The site on the copper chaperone PCu(A)C is built mostly from loops, with a few strand residues among them. A binder has to satisfy exposed backbone groups, small nonpolar side chains, aromatic rings and charges, all on one surface. The candidate is a 63-residue minibinder that approaches with four strands and a helix.

Target sequence: MKSIYLACALGLGAVTLAGCDQKPAEEEVAAAPLTASEGKLFLPAVSGNPGAVYFKLENPGDRAISVRKAEVEGAGSAELHDYMEYDDTEMGSIGVVTVQPGETVSFEPGGKHVMAFDLSPDLKPESVTSVTLTMAGGKTMAFDVDVLPADAER

Starting binder sequence: GSIEILKAVKQPPGFLDVLVRDKNGEEKPAMVMKKDGKIYFEWSTLNKDEKKELKAWAKKYLQ

Here is the predicted structure of the unmutated complex.
Amino acid sequence: MKSIYLACALGLGAVTLAGCDQKPAEEEVAAAPLTASEGKLFLPAVSGNPGAVYFKLENPGDRAISVRKAEVEGAGSAELHDYMEYDDTEMGSIGVVTVQPGETVSFEPGGKHVMAFDLSPDLKPESVTSVTLTMAGGKTMAFDVDVLPADAER
Amino acid sequence: GSIEILKAVKQPPGFLDVLVRDKNGEEKPAMVMKKDGKIYFEWSTLNKDEKKELKAWAKKYLQ
Repeated sequence: MKSIYLACALGLGAVTLAGCDQKPAEEEVAAAPLTASEGKLFLPAVSGNPGAVYFKLENPGDRAISVRKAEVEGAGSAELHDYMEYDDTEMGSIGVVTVQPGETVSFEPGGKHVMAFDLSPDLKPESVTSVTLTMAGGKTMAFDVDVLPADAER
Repeated sequence: GSIEILKAVKQPPGFLDVLVRDKNGEEKPAMVMKKDGKIYFEWSTLNKDEKKELKAWAKKYLQ
């Protein structure tokens, strides 16, 4: 009659010890330092010219963030550019773009932009590539940009 | 002049992609932009005299 067998060798002890596992950085995928949006890469119409990259950067934080470098997947190199009036015949490379707290900085035609040099022939209209920004202090962020033909409206 | 314009493609707003041939027959691409009535070189490998010629041509062409 009433045979009660207690299998006390329950492996559940291992389950209860799961609370002792290390909690790898639950925040290891923190939000990017800036919010990037509206990213576009315009291909050149003439082979050998650079492409032009535009986007917006918003700083949702409470500290200024400085962008020092840009890289474009599918380009051999890239540079931050803006108007430089030292010689009224040239636009030029700039060393840094700083985004103040709560500020949105636009990279737009006729203003700041990224020039992408030595473009891979694999970059095609209607594809997507990636921009990686390096901030002062060494942190990076990446975001997608749409690849557009040279004749698309900018 | 010392350059020949082989190809020119207008891109709004005010961009111009060009291919020039220099006096030695070498083909050189360049990119210019018109902003606030002035012609700027976005990028080129042209020398000073070639840039001057292209700038003058582009000013007329982009009228």

Every structure and every effect on binding here is computed, not measured. Each trial makes one replacement in the baseline, the best binder so far.

Trial 1 is F41W, on the fourth strand, where binder Phe41 forms a backbone hydrogen bond with target Met91. The replacement seems to leave predicted affinity intact, and the baseline stays. Trp41 keeps that bond and adds contact with target Glu90, while binder Met33 leaves target Gly110. A backbone interaction probably cares little which ring is attached.

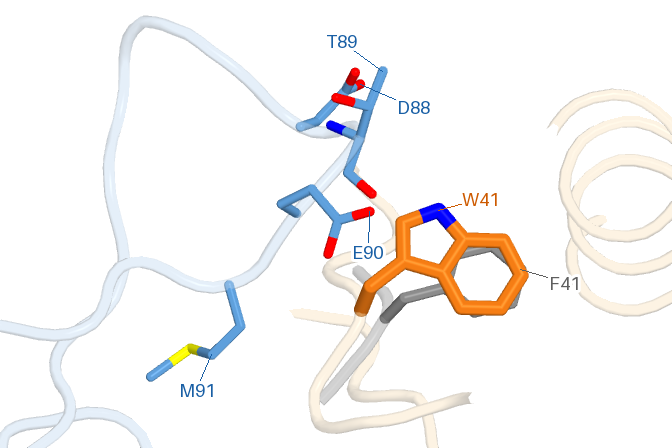
F41W near target Asp88, Thr89, Glu90 and Met91, with the old side chain gray, the new one orange and target residues blue. Each close-up shows one of several predicted models, with close polar atoms joined by dashes; the text follows the consensus of the predictions, so the two can differ.

Trial 2 is V18L, on the second strand, where binder Val18 only grazes target Val46 and Asn49. Given V18L, the model would expect unaltered binding, so valine stays. Leu18 makes a backbone hydrogen bond to target Asn49, and binder Glu42 meets target Tyr83. The longer side chain itself apparently finds nothing useful to cover.

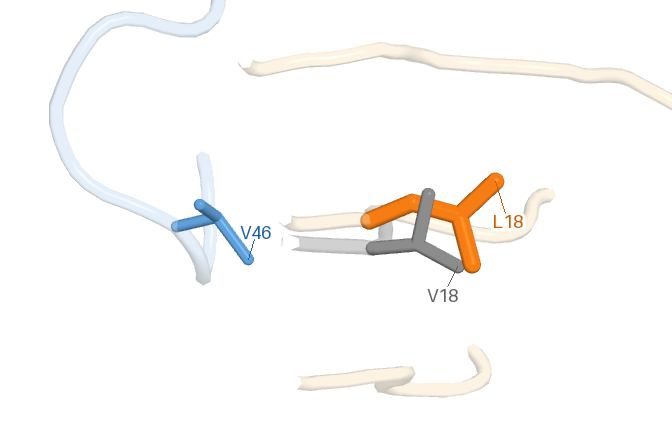
V18L beside target Val46.

Trial 3 is V9Y, on the first strand, where binder Val9 rests against target Ala45. Under V9Y, predicted binding is better, and the replacement enters the baseline. Tyr9 covers target Val46 as well as Ala45. Elsewhere, binder Lys38 forms a salt bridge with target Glu85, and binder Glu42 meets target Tyr83. The broad ring plausibly buries more of this nonpolar stretch of loop than valine can.

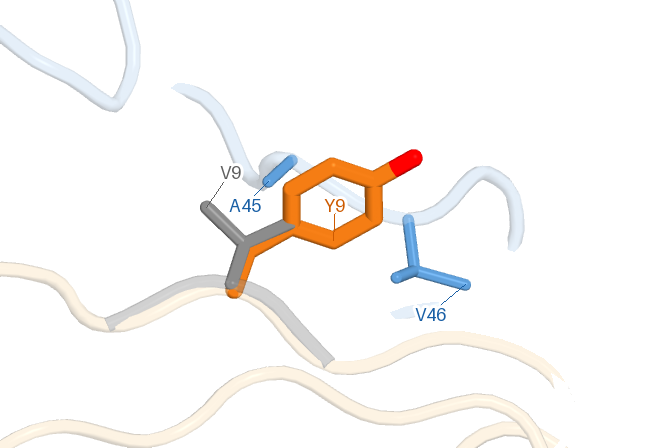
V9Y beside target Ala45 and Val46.

Trial 4 is Q11V, further along the first strand, where binder Gln11 lies against target Ala150. The binder bearing Q11V is predicted to engage the target less tightly than the baseline does, and is set aside. Val11 still touches Ala150, but hydrogen bonds from binder Phe41 and Lys55 to the target backbone disappear. A short, branched side chain may seat the binder differently, though the local contacts do not explain the loss.

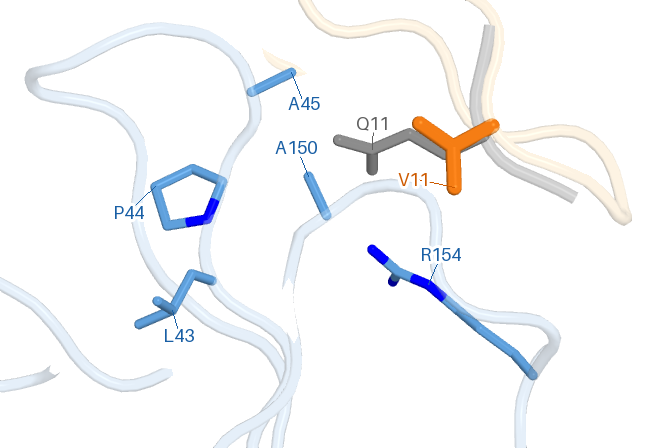
Q11V among target Leu43, Pro44, Ala45, Ala150 and Arg154.

Trial 5 is D17V, on the second strand. Binder Asp17 nestles against target Ala45 and Val46, hydrogen bonding to their backbone and to target Asn49. D17V seems to diminish predicted affinity greatly, so aspartate stays. Val17 merely brushes the loop, and binder Leu19, Pro29 and Ala30 lose contacts with it too. Valine's side chain cannot hydrogen bond, which likely removes an anchor that its neighbours depend on.

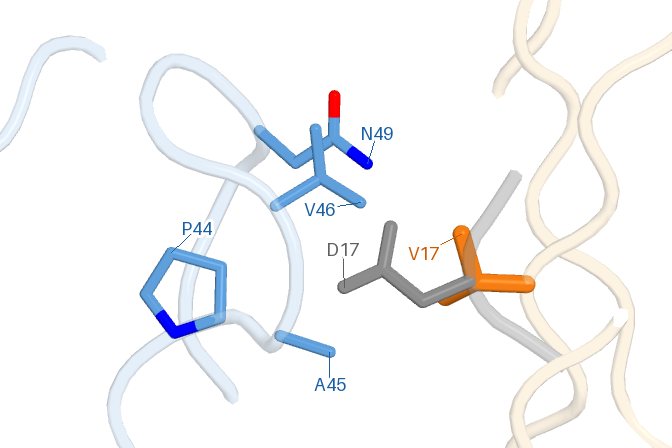
D17V beside target Pro44, Ala45, Val46 and Asn49.

Trial 6 is K55F, in the helix, where binder Lys55 donates a hydrogen bond to the backbone of target Asp88. Given K55F, the model would expect diminished binding, and lysine is retained. Phe55 finds no lasting partner, although binder Met31 gains contact with target Pro50. A flexible, positively charged donor probably suits this acidic loop better than a nonpolar ring.

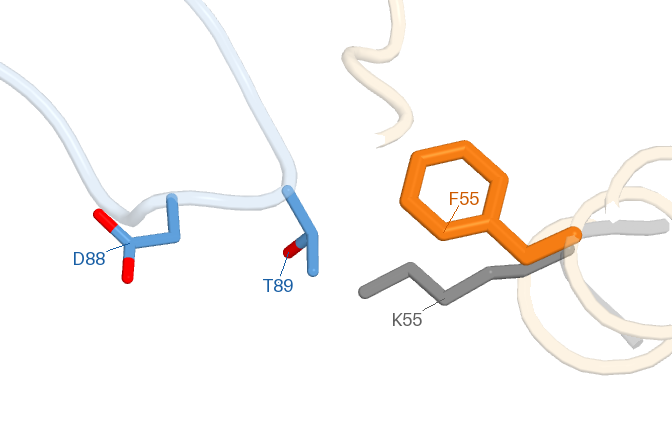
K55F near target Asp88 and Thr89.

Trial 7 is E42F, on the fourth strand. Binder Glu42 hydrogen bonds to target Tyr83 and His113 and lies against Tyr83 and Met91. Under E42F, modelled binding is worse, and the baseline stands. Phe42 sits among target Met91, His113 and Met115 without those hydrogen bonds, while binder Pro13, Leu19 and Pro29 lose contacts. Nonpolar contact apparently does not repay the loss of polar pairing.

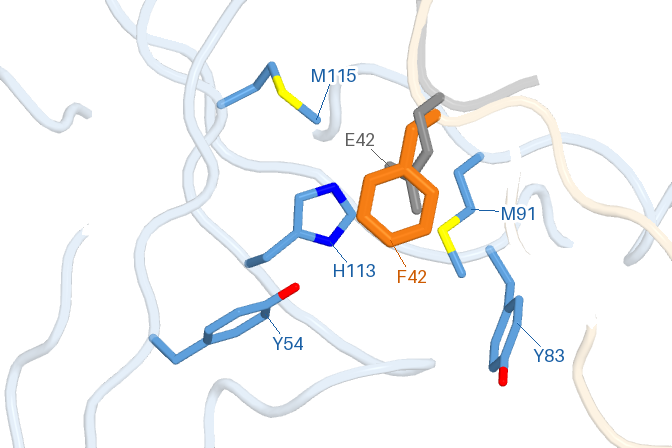
E42F among target Tyr54, Tyr83, Met91, His113 and Met115.

Trial 8 is E42N, which puts a shorter, neutral amide in place of the same glutamate, the partner of target Tyr83 and His113. The binder bearing E42N is expected to hold the target less tightly than the baseline does, so Glu42 stays. Asn42 makes only a backbone hydrogen bond to target His81, and contacts elsewhere rearrange. With phenylalanine also unfavourable, the position seems to need glutamate's reach, its charge or both, since polarity alone falls short.

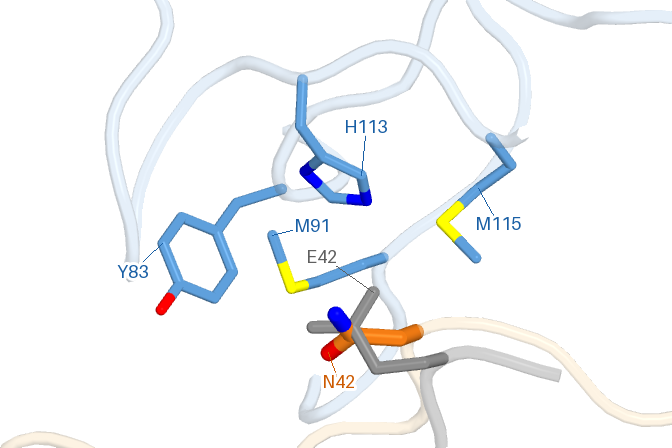
E42N among target Tyr83, Met91, His113 and Met115.

Trial 9 is W43A, on the fourth strand, where binder Trp43 lies across target Asn49, Pro50 and Phe117. W43A seems to diminish computed affinity and is dropped. Ala43 has no stable contact with the target, and binder Ala30 and Met31 lose their hold on target Asn49, while binder Pro29 shifts onto target Asn49 and Pro50. A methyl group is presumably too small to cover the patch that the ring occupied.

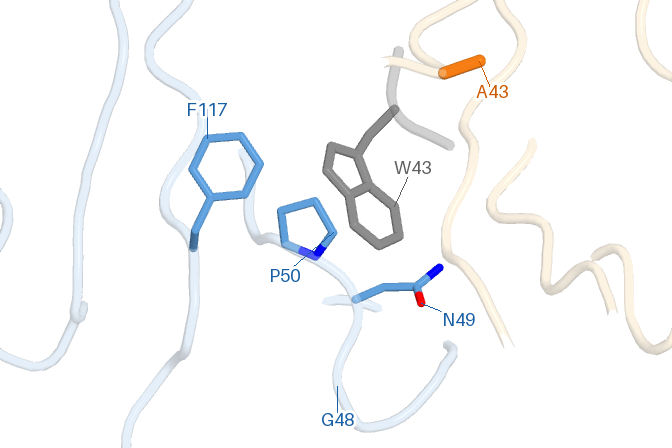
W43A beside target Gly48, Asn49, Pro50 and Phe117.

Trial 10 is Y9E, replacing the binder tyrosine that covers target Ala45 and Val46. Given Y9E, the model would expect greatly diminished binding, and Tyr9 remains. Glu9 touches only Ala45, and binder Leu19, Lys38 and Phe41 lose interactions with target Val46, Glu85 and Met91, respectively. Valine also reached only Ala45, so beyond the lost coverage there may be a cost to placing a charge against nonpolar side chains.

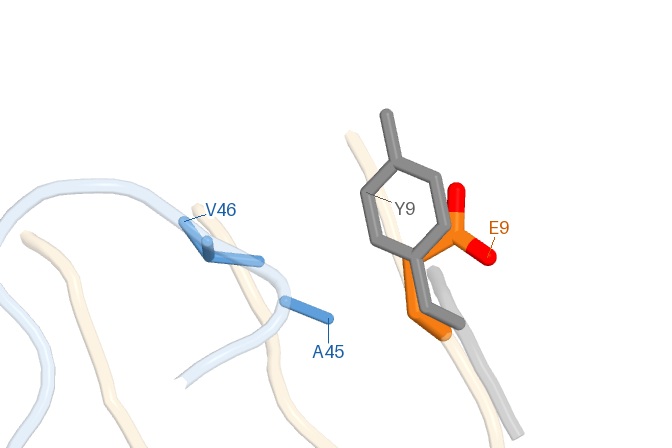
Y9E beside target Ala45 and Val46.

Trial 11 is Q11L, again at the binder glutamine resting on target Ala150. Under Q11L, predicted binding is better, and Leu11 joins Tyr9 in the baseline. Leucine keeps the Ala150 contact and extends to target Asp151, with no changes elsewhere. Since valine was unfavourable here, being nonpolar is not enough. Leucine's greater length, with its branch further from the backbone, probably makes the difference.

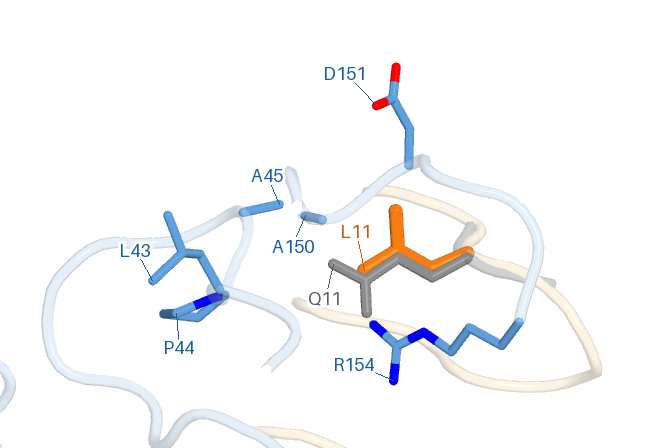
Q11L among target Leu43, Pro44, Ala45, Ala150, Asp151 and Arg154.

Trial 12 is D17H, at the binder aspartate that hydrogen bonds to target Ala45, Val46 and Asn49. The binder bearing D17H is predicted to engage the target less tightly than the baseline does, and is not kept. His17 still touches Ala45 and bonds to its backbone, but the other bonds go, as do loop contacts from binder Leu19, Pro29 and Ala30. Preserving part of the network may explain why histidine costs less than valine.

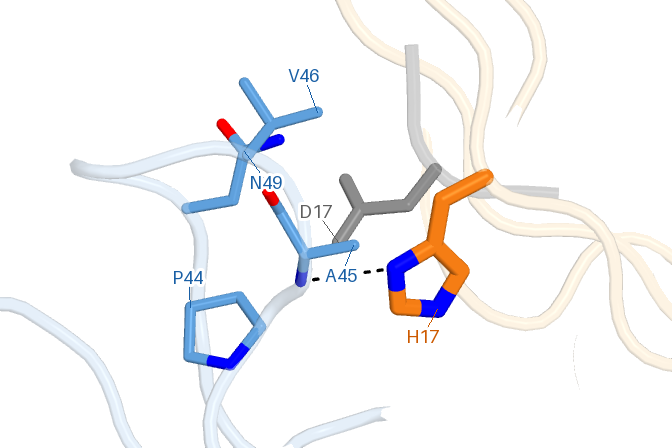
D17H beside target Pro44, Ala45, Val46 and Asn49.

Trial 13 is W43Y, at the binder tryptophan spanning target Asn49, Pro50 and Phe117. W43Y seems to enhance predicted affinity and is carried forward. Tyr43 touches the same residues, while binder Leu11 leaves target Asp151 and binder Asp36 comes near the like charge of target Glu85. These contacts do not explain the gain. Taken with the alanine result, it suggests that the patch favours an aromatic ring and may fit the smaller one more comfortably.

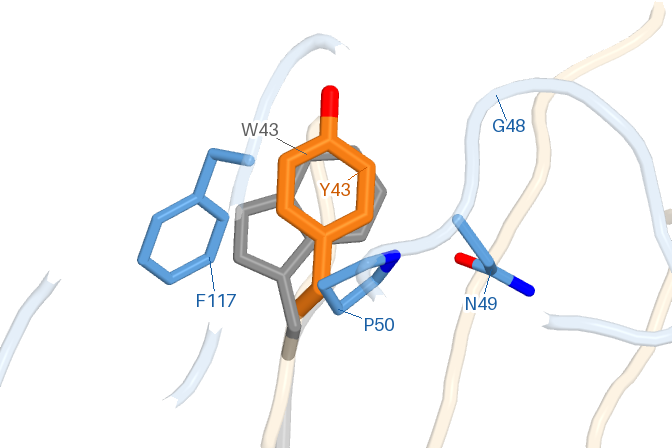
W43Y beside target Gly48, Asn49, Pro50 and Phe117.

Trial 14 is Y40F, which removes the hydroxyl from binder Tyr40, a fourth-strand residue leaning on target Tyr83. Given Y40F, the model would expect essentially unaltered binding, so tyrosine stays. Phe40 keeps the Tyr83 contact and adds target Thr89, whose backbone also bonds to that of binder Phe41. The ring, more than its hydroxyl, appears to do the work in this baseline.

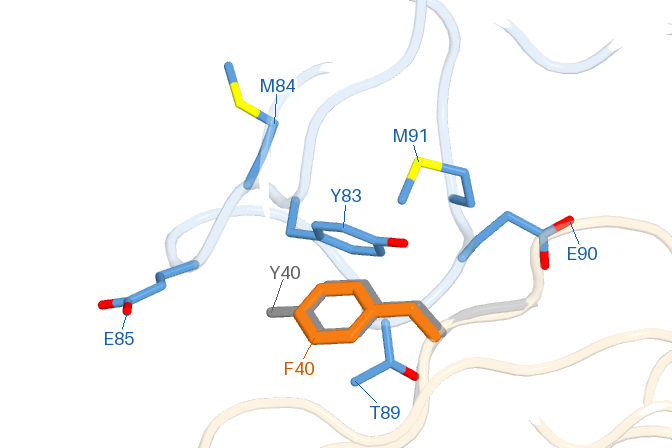
Y40F among target Tyr83, Met84, Glu85, Thr89, Glu90 and Met91.

Trial 15 is M31V, on the third strand, where binder Met31 lies along target Asn49 and Pro50. Under M31V, modelled binding is far worse, and methionine is retained. Val31 scarcely reaches Asn49, and binder Pro29 and Ala30 lose contacts with the same loop, while those of the first strand rearrange. Methionine's long, flexible chain likely spans a gap that valine leaves open.

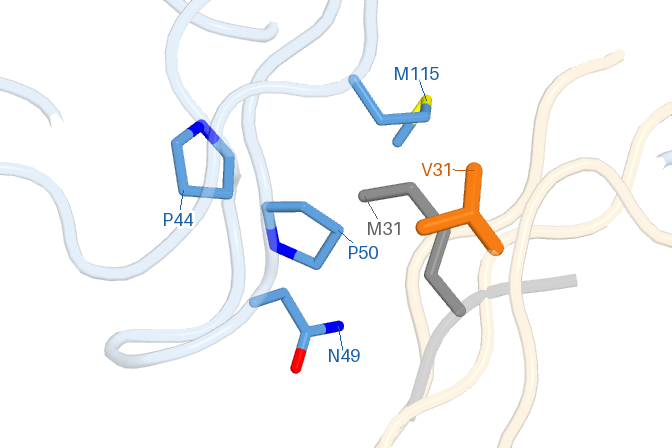
M31V among target Pro44, Asn49, Pro50 and Met115.

Trial 16 is P12Y, on the first strand, where binder Pro12 has a backbone hydrogen bond to target Arg154. The binder bearing P12Y is predicted to engage the target more tightly than the baseline does, and takes its place. Tyr12 lies against target Pro109 and Arg154 and hydrogen bonds to the backbone of target Gly110. Among other shifts, binder Leu11 moves from target Ala150 to Arg154, and binder Lys35 and Glu42 gain hydrogen bonds to target Gly110 and His81, respectively. Tyrosine probably helps by offering both a broad face and a polar tip.

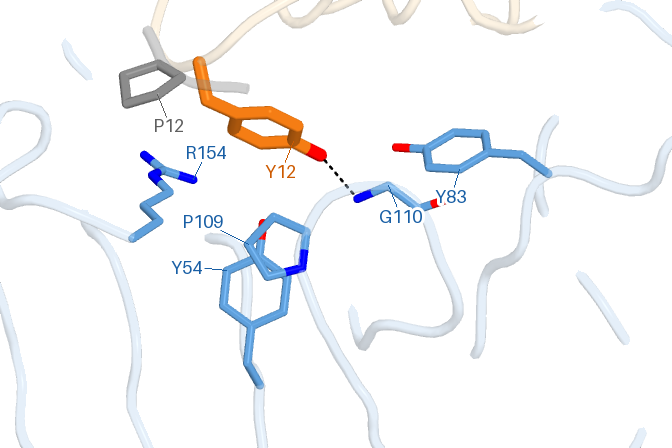
P12Y among target Tyr54, Tyr83, Pro109, Gly110 and Arg154.

Trial 17 is D17P, at binder Asp17, which still touches and hydrogen bonds to target Ala45, Val46 and Asn49. D17P seems to diminish predicted affinity sharply and is discarded. Pro17 retains only contact with Ala45, the binder shifts on the target, and binder Tyr12 loses target Pro109 and Gly110. Like valine, proline offers no side-chain hydrogen bonds, and it may also distort the strand.

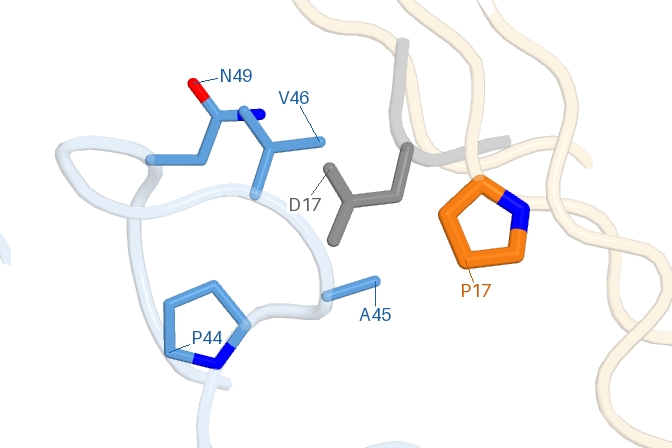
D17P beside target Pro44, Ala45, Val46 and Asn49.

Trial 18 is K38R, on the fourth strand, where binder Lys38 now makes only glancing contact with target Glu85. Given K38R, the model would expect unaltered binding, and lysine stays. Arg38 forms a salt bridge with Glu85, but such a pair may earn little if water competes for both charges.

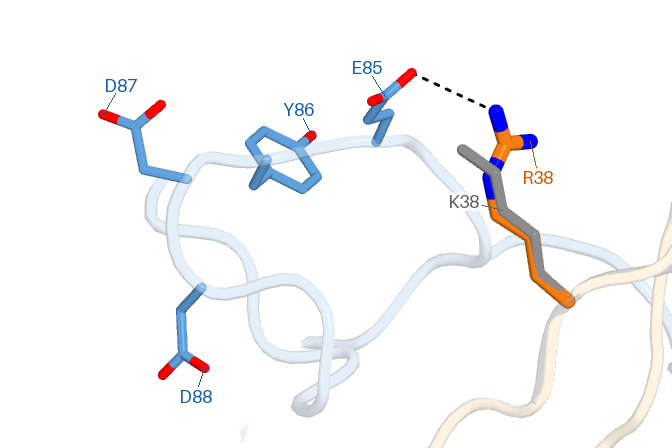
K38R near target Glu85, Tyr86, Asp87 and Asp88.

The best design overall is V9Y+Q11L+P12Y+W43Y. It is predicted to bind far better than the starting binder, and its interface is modelled with confidence.

Final binder sequence: GSIEILKAYKLYPGFLDVLVRDKNGEEKPAMVMKKDGKIYFEYSTLNKDEKKELKAWAKKYLQ

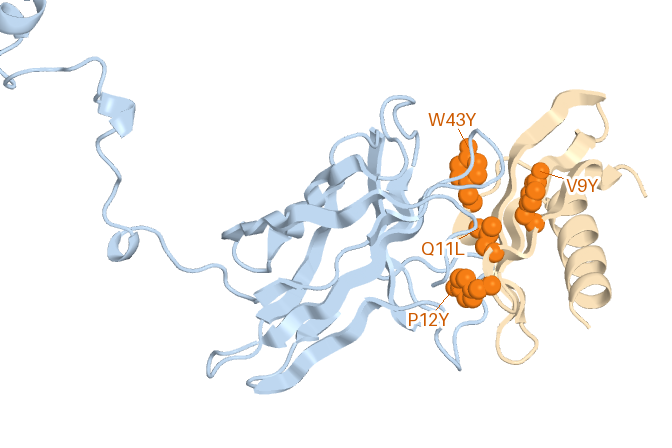
The final complex, with the target pale blue, the binder pale orange and the side chains changed by V9Y+Q11L+P12Y+W43Y as orange spheres.

The predictions favour, above all, a close fit to the target loop from Ala45 to Pro50, which is where all the largest losses arise. The binder positions facing it call for aspartate at 17 to hydrogen bond with the backbone and Asn49, a broad ring such as tyrosine at 9 over Ala45 and Val46, and a long, flexible methionine at 31 along Asn49 and Pro50.

Around that core, they favour an aromatic ring at binder position 43, tyrosine over tryptophan, against target Pro50 and Phe117. Leucine at 11 and tyrosine at 12 extend the binder towards target Arg154, with the tyrosine also reaching Pro109 and Gly110. Binder position 42 is best left as glutamate, bonding to target His81, Tyr83 and His113, and position 55 as lysine, which ends in a salt bridge with target Glu90.

The predictions argue against trading the binder's hydrogen-bonding side chains at 17, 42 and 55 for nonpolar ones, and even the polar substitutes tried at 17 and 42 fall short. They also disfavour shortening the side chain to valine at 11 or 31 or to alanine at 43, and placing a negative charge at 9. Conservative replacements at 18, 38, 40 and 41 add contacts without changing predicted affinity, so a new contact alone is weak evidence of a better binder.